The target is the reverse transcriptase zinc-binding domain-containing protein from Cannabis sativa.

Target sequence: MFSNPQARKPWSKEVWARLNTPKHSVIFWLTMLNRLKKKDRLMKMGIKVQETCCLCDEYKENIQHLFFECKTTSHWPDEIKSWLGWKAKATNMQQLVRWIEKAKVSKFKKQVFSAAVAAIVYSSWKARNQLIWQQEQINQRQVVCDIKWSLRTRINVVLPKKISNVDREWFFAL

Starting minibinder sequence: QLTIAERKKIIEELLIKLEKVMEKSKKSGNSKEDYKEYMKLMDELFEHIDFPFMIKIIEKNNQ

Here is the predicted structure of the unmutated complex.
């Protein structure tokens, strides 16, 4: 029998995965909490609220839009997935988190994928801040490079002692 | 040294303050002064939320 992941906050394992950069996890957590609050508020009021995204001027700015839909930011997950050899096809964060939990890959790879999601979420938050408050333009290529660098750097520092030679060779080839 | 309950209370208060600053910032047109306040609260939040604390909360809830 499958357990009910909704009763146990299904995203908590990925948000607090041990290979995540700590600040990335905090931003990821706030993003997930903020989405839950907005949904409850809108449903209670029975009102549809739509705000345009400051990065693409199309849809409400939230993690669903920034990660999967925004013309400006949705390419970042695709590039990082390609770099990691990660073939997940998900259209929302709940599907992506479920994919990581059920994937037939090593625990180490699952943790790297979680760290990548957290890094992308953090970079989306940072880019929003640069545009809204600092009025700075976003260098798309630099964002992807920074994500790759932060992942390599973090995971090297906290590398698990017991990973397979296959996982070690895979990670160090990145 | 703060207990888990004390840290949770501080975090909850920070989240309330962050929500208020974000609402204020939208009304004020996202001023640089509001950004400084937002980042001050975010830095404080980063100090109180770390992996040892969250692991303890997750482990305690599983017991």

All structures and outcomes here are computed predictions, untested by experiment.

## Round 1

Would you keep the K26R+Y35V+M39F variant or drop it? Drop it; predicted binding suffers badly.

In the starting binder, Lys26 forms a salt bridge with target Glu51, Tyr35 rests against target Asn129, Trp133 and Gln134, and Met39 meets target Trp125. The variant cannot be placed reliably. Arginine preserves the charge, so shrinking the tyrosine or stiffening the methionine seems more suspect, though the effects are not separated.

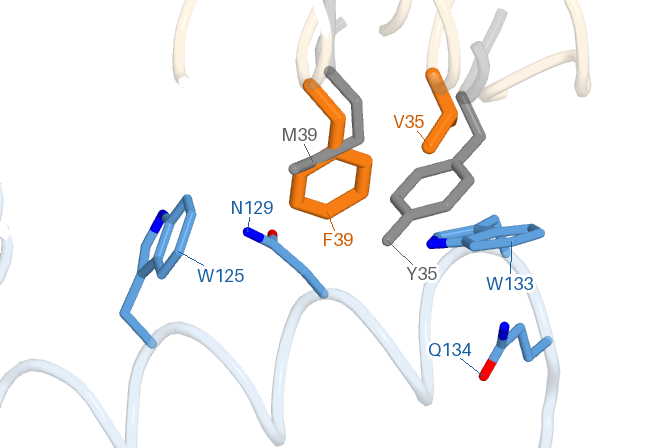
M39F and Y35V beside target Trp125, Asn129, Trp133 and Gln134, with old side chains gray, new ones orange and target residues blue. Throughout, dashed lines are the polar contacts of just the one model drawn; some don't hold up in repeat predictions, and the text doesn't count them.

## Round 2

What does Y35L alone do to target engagement? It is predicted to weaken it greatly.

Replacing this helix 2 tyrosine is enough to leave the binder without a dependable pose. Leucine, like valine, is hydrophobic but lacks the ring and hydroxyl, which probably suit the mixed aromatic and polar surface of target Asn129, Trp133 and Gln134.

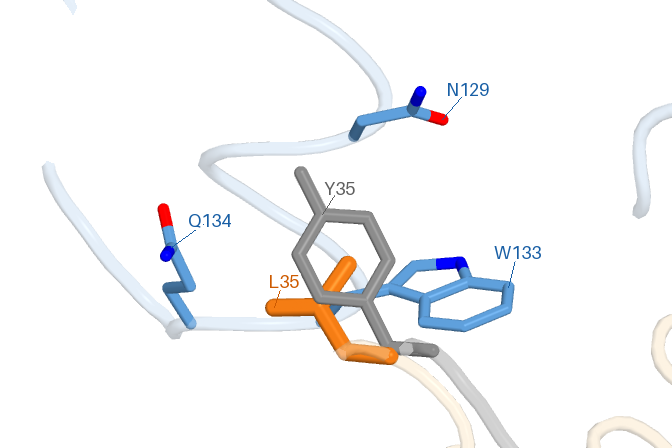
Y35L beside target Asn129, Trp133 and Gln134.

## Round 3

What would you expect L15W+Y38V+F51N to do to binding strength, if anything? Weaken it severely, according to the prediction.

Binder Leu15 lies against target Trp29, Tyr38 hydrogen-bonds to target Trp125, and Phe51 covers a target patch including Trp16 and Pro22. No trustworthy arrangement emerges for the variant. Removing two rings may strip away packing, while the added tryptophan may crowd its neighbours.

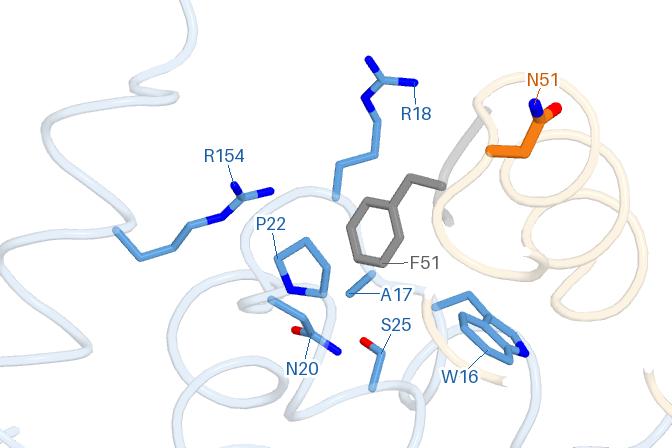
F51N laid onto the earlier pose, near target Trp16, Arg18, Asn20, Pro22 and Ser25.

## Round 4

What is your call on F46I: keep, cut, or indifferent? Cut; modelled binding worsens.

Binder Phe46, in helix 2, sits against target Lys23, Val26 and Ile27. Isoleucine reaches the same residues, but the binder shifts. Despite some new contacts, its Lys26 loses the salt bridge to target Glu51 and its Tyr38 the hydrogen bond to target Trp125. The smaller, branched side chain may seat the helix differently.

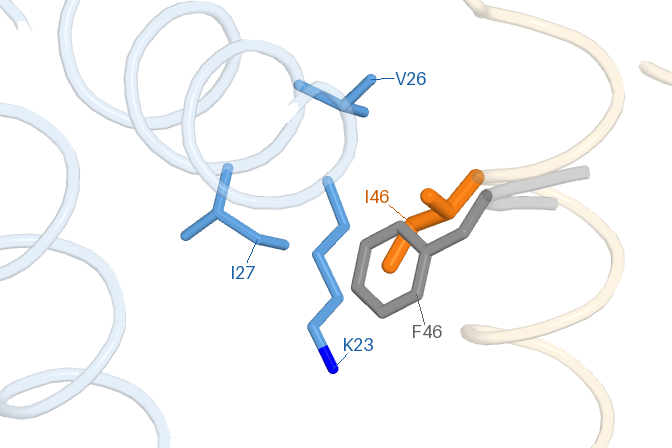
F46I beside target Lys23, Val26 and Ile27, with the old binder laid onto the new pose.

## Round 5

Would you keep I55V or drop it? Either way; predicted binding hardly moves.

Neither side chain at this helix 3 position makes a lasting target contact, which probably explains why losing a methyl group matters so little. The starting design remains the current lead.

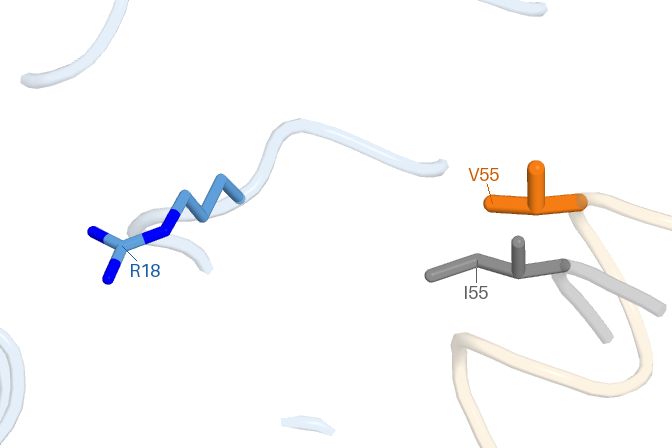
I55V near target Arg18.

## Round 6

Can you predict the consequence of S25W+N30I+I58F for engagement? Much weaker engagement is expected.

Binder Ser25 hydrogen-bonds to target Trp133, Asn30 in the loop leans on target Ile132, and Ile58 meets target Trp16. With these substitutions, the binder's placement becomes uncertain. Extra hydrophobic surface helps only where it fits, and one or more of these sites may lack room.

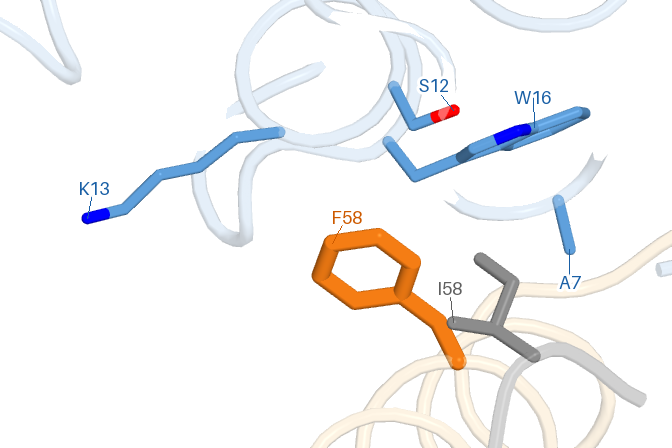
I58F near target Ala7, Ser12, Lys13 and Trp16.

## Round 7

How would you expect E19H+N30V+F51N to affect binding strength? It falls sharply in the prediction.

The substitutions remove the charge behind binder Glu19's salt bridge to target Lys37, the amide beside target Ile132, and the ring over target Trp16. No convincing complex results. F51N also appeared in round 3, but it has company both times and cannot take sole blame.

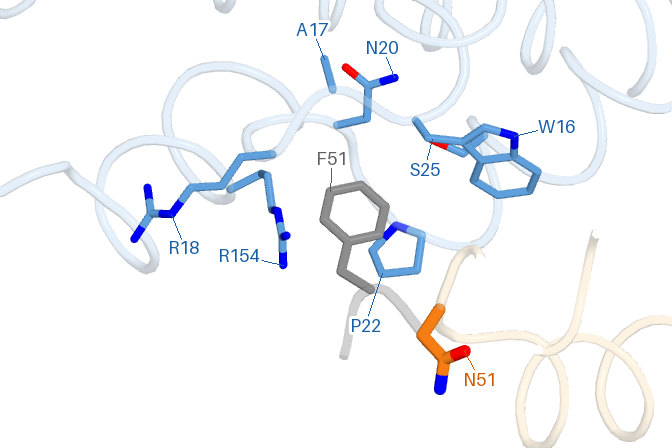
F51N near target Trp16, Arg18, Asn20, Pro22 and Ser25.

## Round 8

Keep, cut, or indifferent on F51Y? Keep; computed binding improves, and this variant becomes the current lead.

In helix 3, binder Tyr51 leaves the patch around target Trp16 and lies against target Arg154. Meanwhile binder Met54 gains contact with target Pro22, Ile57 reaches target Trp16, and Asn61 hydrogen-bonds to target Ser12. The hydroxyl may favor a more polar setting for the ring, letting the rest of the helix settle against the target.

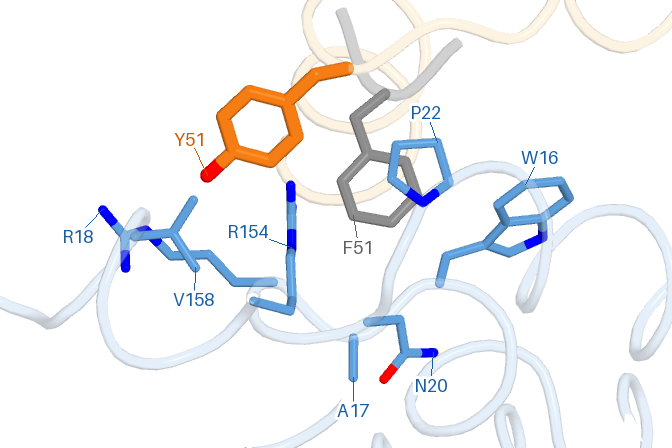
F51Y among target Trp16, Arg18, Pro22 and Arg154.

## Round 9

Would you keep the I4Y+I49F+M54I variant or drop it? Keep it; predicted binding improves, and all three substitutions join F51Y in the current lead.

Binder Phe49, in the loop after helix 2, retains isoleucine's contacts with target Trp16, Val26 and Trp29 and adds target Phe2, which binder Tyr4 only grazes. Binder Ile54 keeps target Trp16 but gives up Pro22 and Ser25. Elsewhere, binder Glu19 gains a salt bridge to target Arg41, and Asn61 a hydrogen bond to target Ser3. A fuller aromatic cluster is a plausible explanation, though no substitution is isolated.

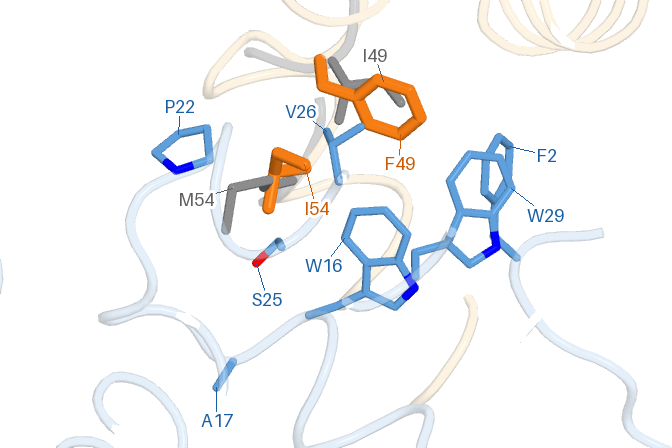
I49F and M54I among target Phe2, Trp16, Pro22, Val26 and Trp29.

## Round 10

What follows for target engagement from N30E+D34P+N61M? Weaker engagement is predicted.

Binder Glu30 loses asparagine's hold on target Ile132 and Trp133, and Pro34 loses aspartate's faint touch on that tryptophan. Binder Met61 trades the hydrogen bond to target Ser3 for packing against target Ser12 and Trp16. The pose shifts, and the new packing apparently does not repay the losses.

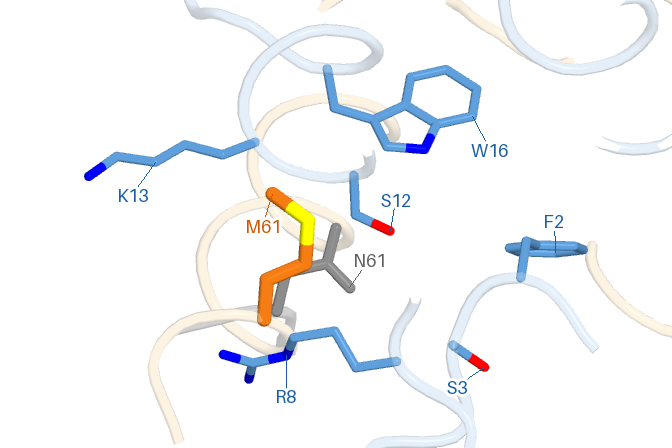
N61M near target Phe2, Ser3, Ser12 and Trp16.

## Round 11

What, if anything, would K8H+E12T+N30Q do to binding strength? It is expected to weaken it greatly.

In helix 1, binder Lys8 and Glu12 lie against target Met1, with the lysine also reaching target Phe2. The variant sits differently: its His8 meets target Leu42, Thr12 brushes that region, and Gln30 contacts target Leu55 and Trp133. The shorter helix 1 side chains may hold the target's N-terminus less well, although the loop change could also be responsible.

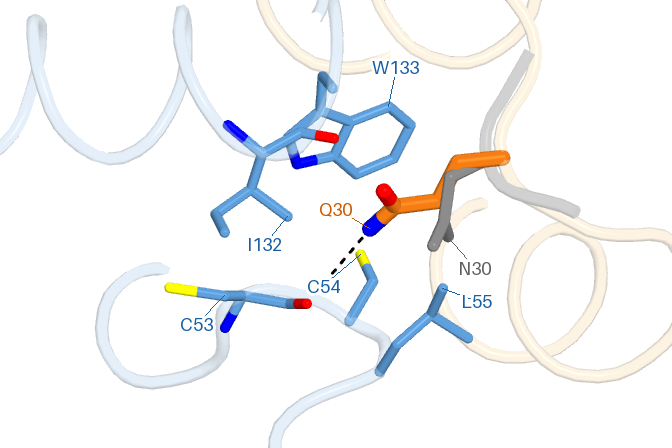
N30Q near target Leu55, Ile132 and Trp133, with the old binder laid onto the new pose.

## Round 12

How do you call F49A+I55D+I57M: keep, cut, or indifferent? Cut; modelled binding is far worse.

Binder Ala49 only skims target Val26, abandoning target Phe2, Trp16 and Trp29. Binder Met57 keeps target Trp16 but also loses Phe2, and Asp55 has no stable partner. The binder shifts, and its Leu15 leaves target Trp29. Hollowing out the aromatic cluster is the likeliest cause, though it is not tested alone.

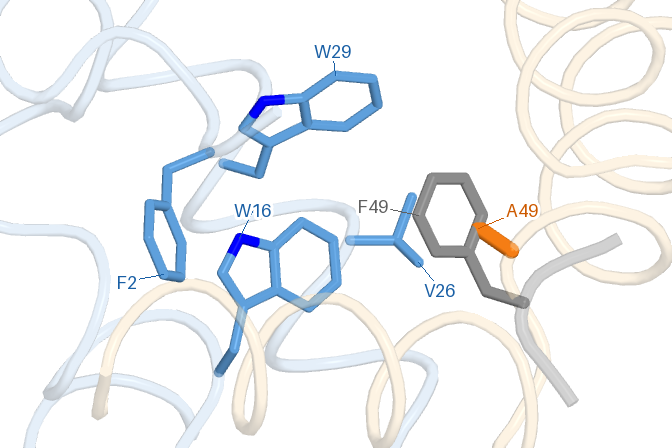
F49A among target Phe2, Trp16, Val26 and Trp29.

## Round 13

Is L15Y+F53Y+I54N one to keep or drop? Drop it; predicted binding suffers heavily.

As the pose shifts, binder position 15 moves from target Trp29 to Leu42 and Met45. Binder Tyr53 loses target Phe2, and Asn54 loses target Trp16. Each substitution adds polarity where a nonpolar side chain met a target ring, which may make burial less favorable.

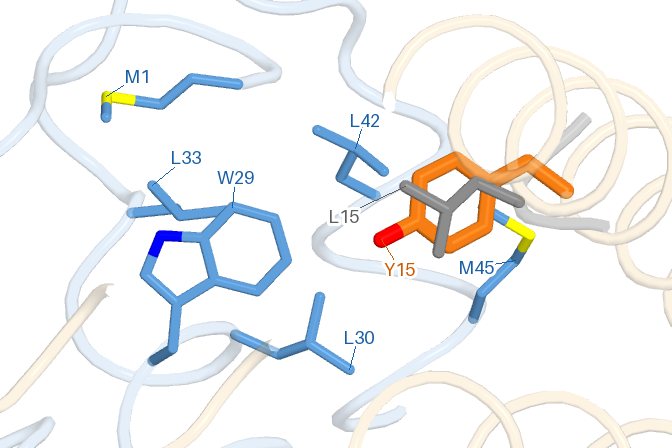
L15Y near target Trp29, Leu30, Leu42 and Met45.

## Round 14

What do you predict for engagement with N30F alone? Far weaker engagement is the computed result.

Binder Asn30 nestles against target Ile132 and Trp133, seemingly inviting partners for phenylalanine, yet the variant finds no reliable placement. Every replacement tried here belongs to a poorer design, suggesting that the loop needs asparagine's compact shape or its tolerance of unusual backbone angles.

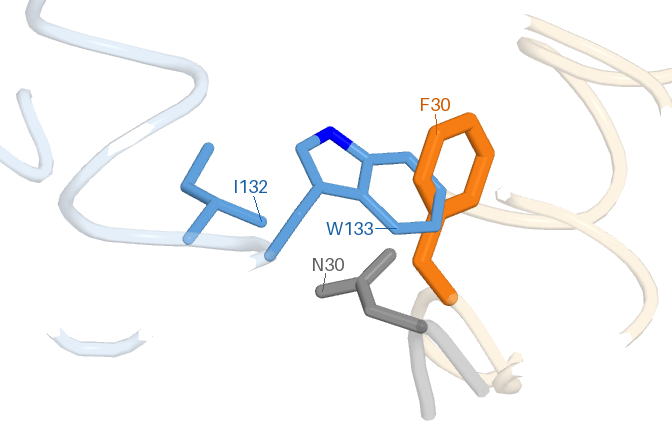
N30F laid onto the earlier pose, beside target Ile132 and Trp133.

## Round 15

Would you expect K60E to change the strength of binding? Probably not; the prediction is about the same.

Neither lysine nor glutamate at this helix 3 position consistently touches the target, so the charge reversal presumably goes unfelt. The current lead keeps Lys60.

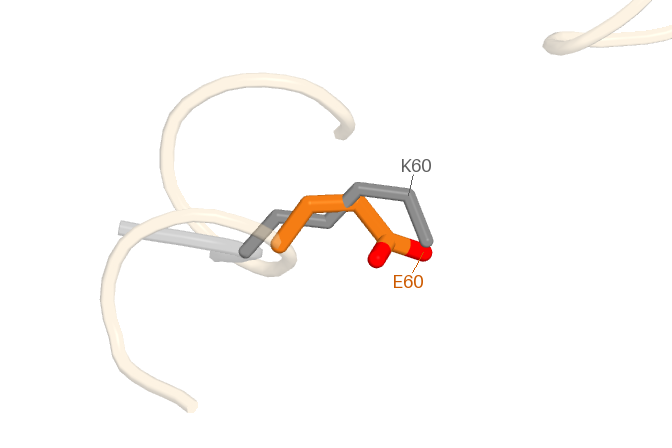
K60E, with no target residue close enough to be drawn.

## Round 16

Your call on F46Y: keep, cut, or indifferent? Cut; predicted binding worsens greatly.

Binder Tyr46 still meets target Lys23, Val26 and Ile27, but binder Tyr35 loses target Asn129, Met42 loses target Trp125, and Asn61 loses its bond to target Ser3. The local contacts do not explain so large a drop. Together with F46I, it suggests a site that fits phenylalanine closely and accommodates a hydroxyl poorly.

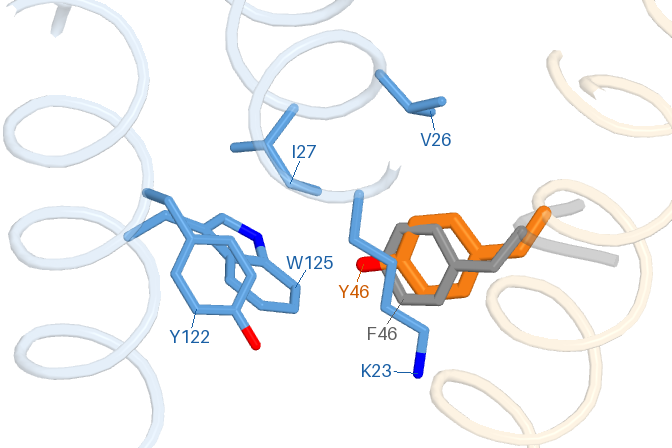
F46Y among target Lys23, Val26, Ile27, Tyr122 and Trp125.

## Round 17

Would you keep or drop S25W+F49L+I55E? Drop it; computed binding suffers severely.

The binder adopts a different pose. Its Trp25 touches target Ile132 as well as Trp133, but Leu49 retains only target Val26, and Glu55 loses isoleucine's slight contact with target Arg18. As in round 12, position 49 parts from the target's rings, which may outweigh the added packing.

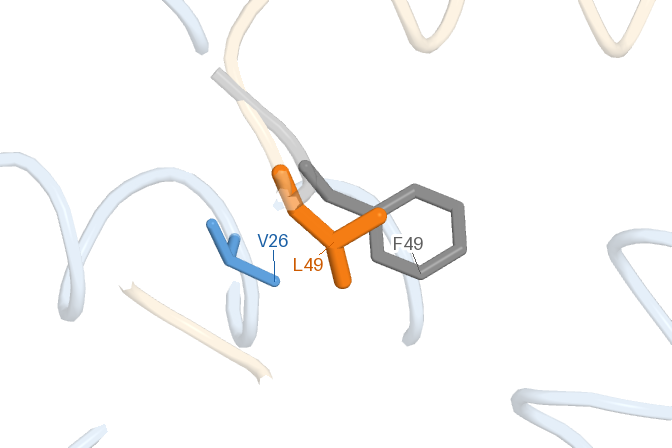
F49L beside target Val26, with the old binder laid onto the new pose.

## Round 18

What consequence do you foresee for engagement from E12L+L15F+K32Q? Weaker engagement is predicted.

Binder Leu12 scarcely reaches target Met1, and position 15 switches from target Trp29 to Leu30. Binder Gln32 gains a hydrogen bond to the backbone of target Trp133. However, the binder shifts, its Phe49 and Ile57 release target Phe2, and its Asn61 releases target Ser3. Loosening the target's N-terminus probably costs more than the new bond returns.

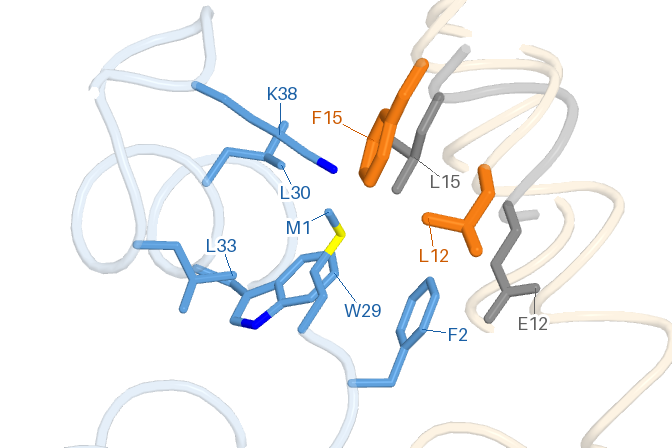
L15F and E12L near target Met1, Phe2, Trp29 and Leu30.

## What the target wants

The best design comes from round 9. It carries I4Y+I49F+F51Y+M54I and is predicted to bind far better than the start, with a confidently modelled interface.

Final sequence: QLTYAERKKIIEELLIKLEKVMEKSKKSGNSKEDYKEYMKLMDELFEHFDYPFIIKIIEKNNQ

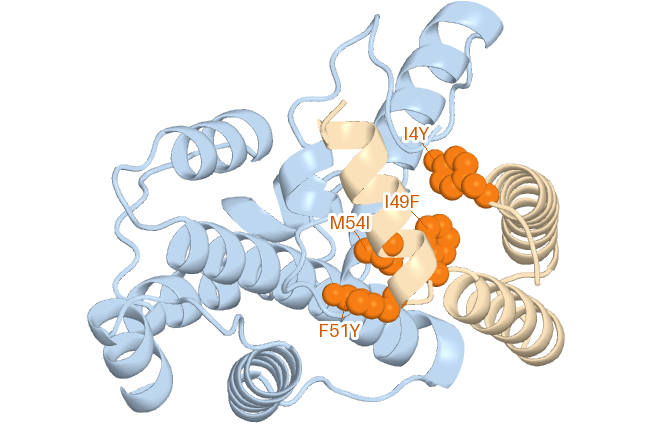
The whole final complex, with the target pale blue, the binder pale orange and side chains that differ from the start as orange spheres.

The predictions favor nonpolar side chains around target Phe2, Trp16, Val26 and Trp29. Binder Phe49 spans this patch, supported by Ile11, Leu15, Leu45, Phe53, Ile54, Ile57 and Ile58. Tyrosine is preferred to phenylalanine at binder position 51, perhaps indirectly, since it is not among the final design's steady contacts.

Along helix 2, they favor binder Phe46 against target Lys23, Val26 and Ile27, and binder Tyr35 against target Asn129, Trp133 and Gln134. In the preceding loop, they favor Asn30 beside target Ile132 and Trp133. Single substitutions support each of these choices. Binder Tyr38, Met39 and Met42 surround target Trp125, while binder Glu19, Lys26 and Asn61 make polar links to target Arg41, Glu51 and Ser3 respectively, though their individual contributions are untested.

The predictions disfavor isoleucine or tyrosine at binder position 46, an aliphatic residue at 35 and a bulky ring at 30. Less directly, they argue against shrinking position 49, adding polarity against the target's rings or loosening its N-terminus. The changes they tolerate without effect, at binder positions 55 and 60, lie where there is little or no target contact.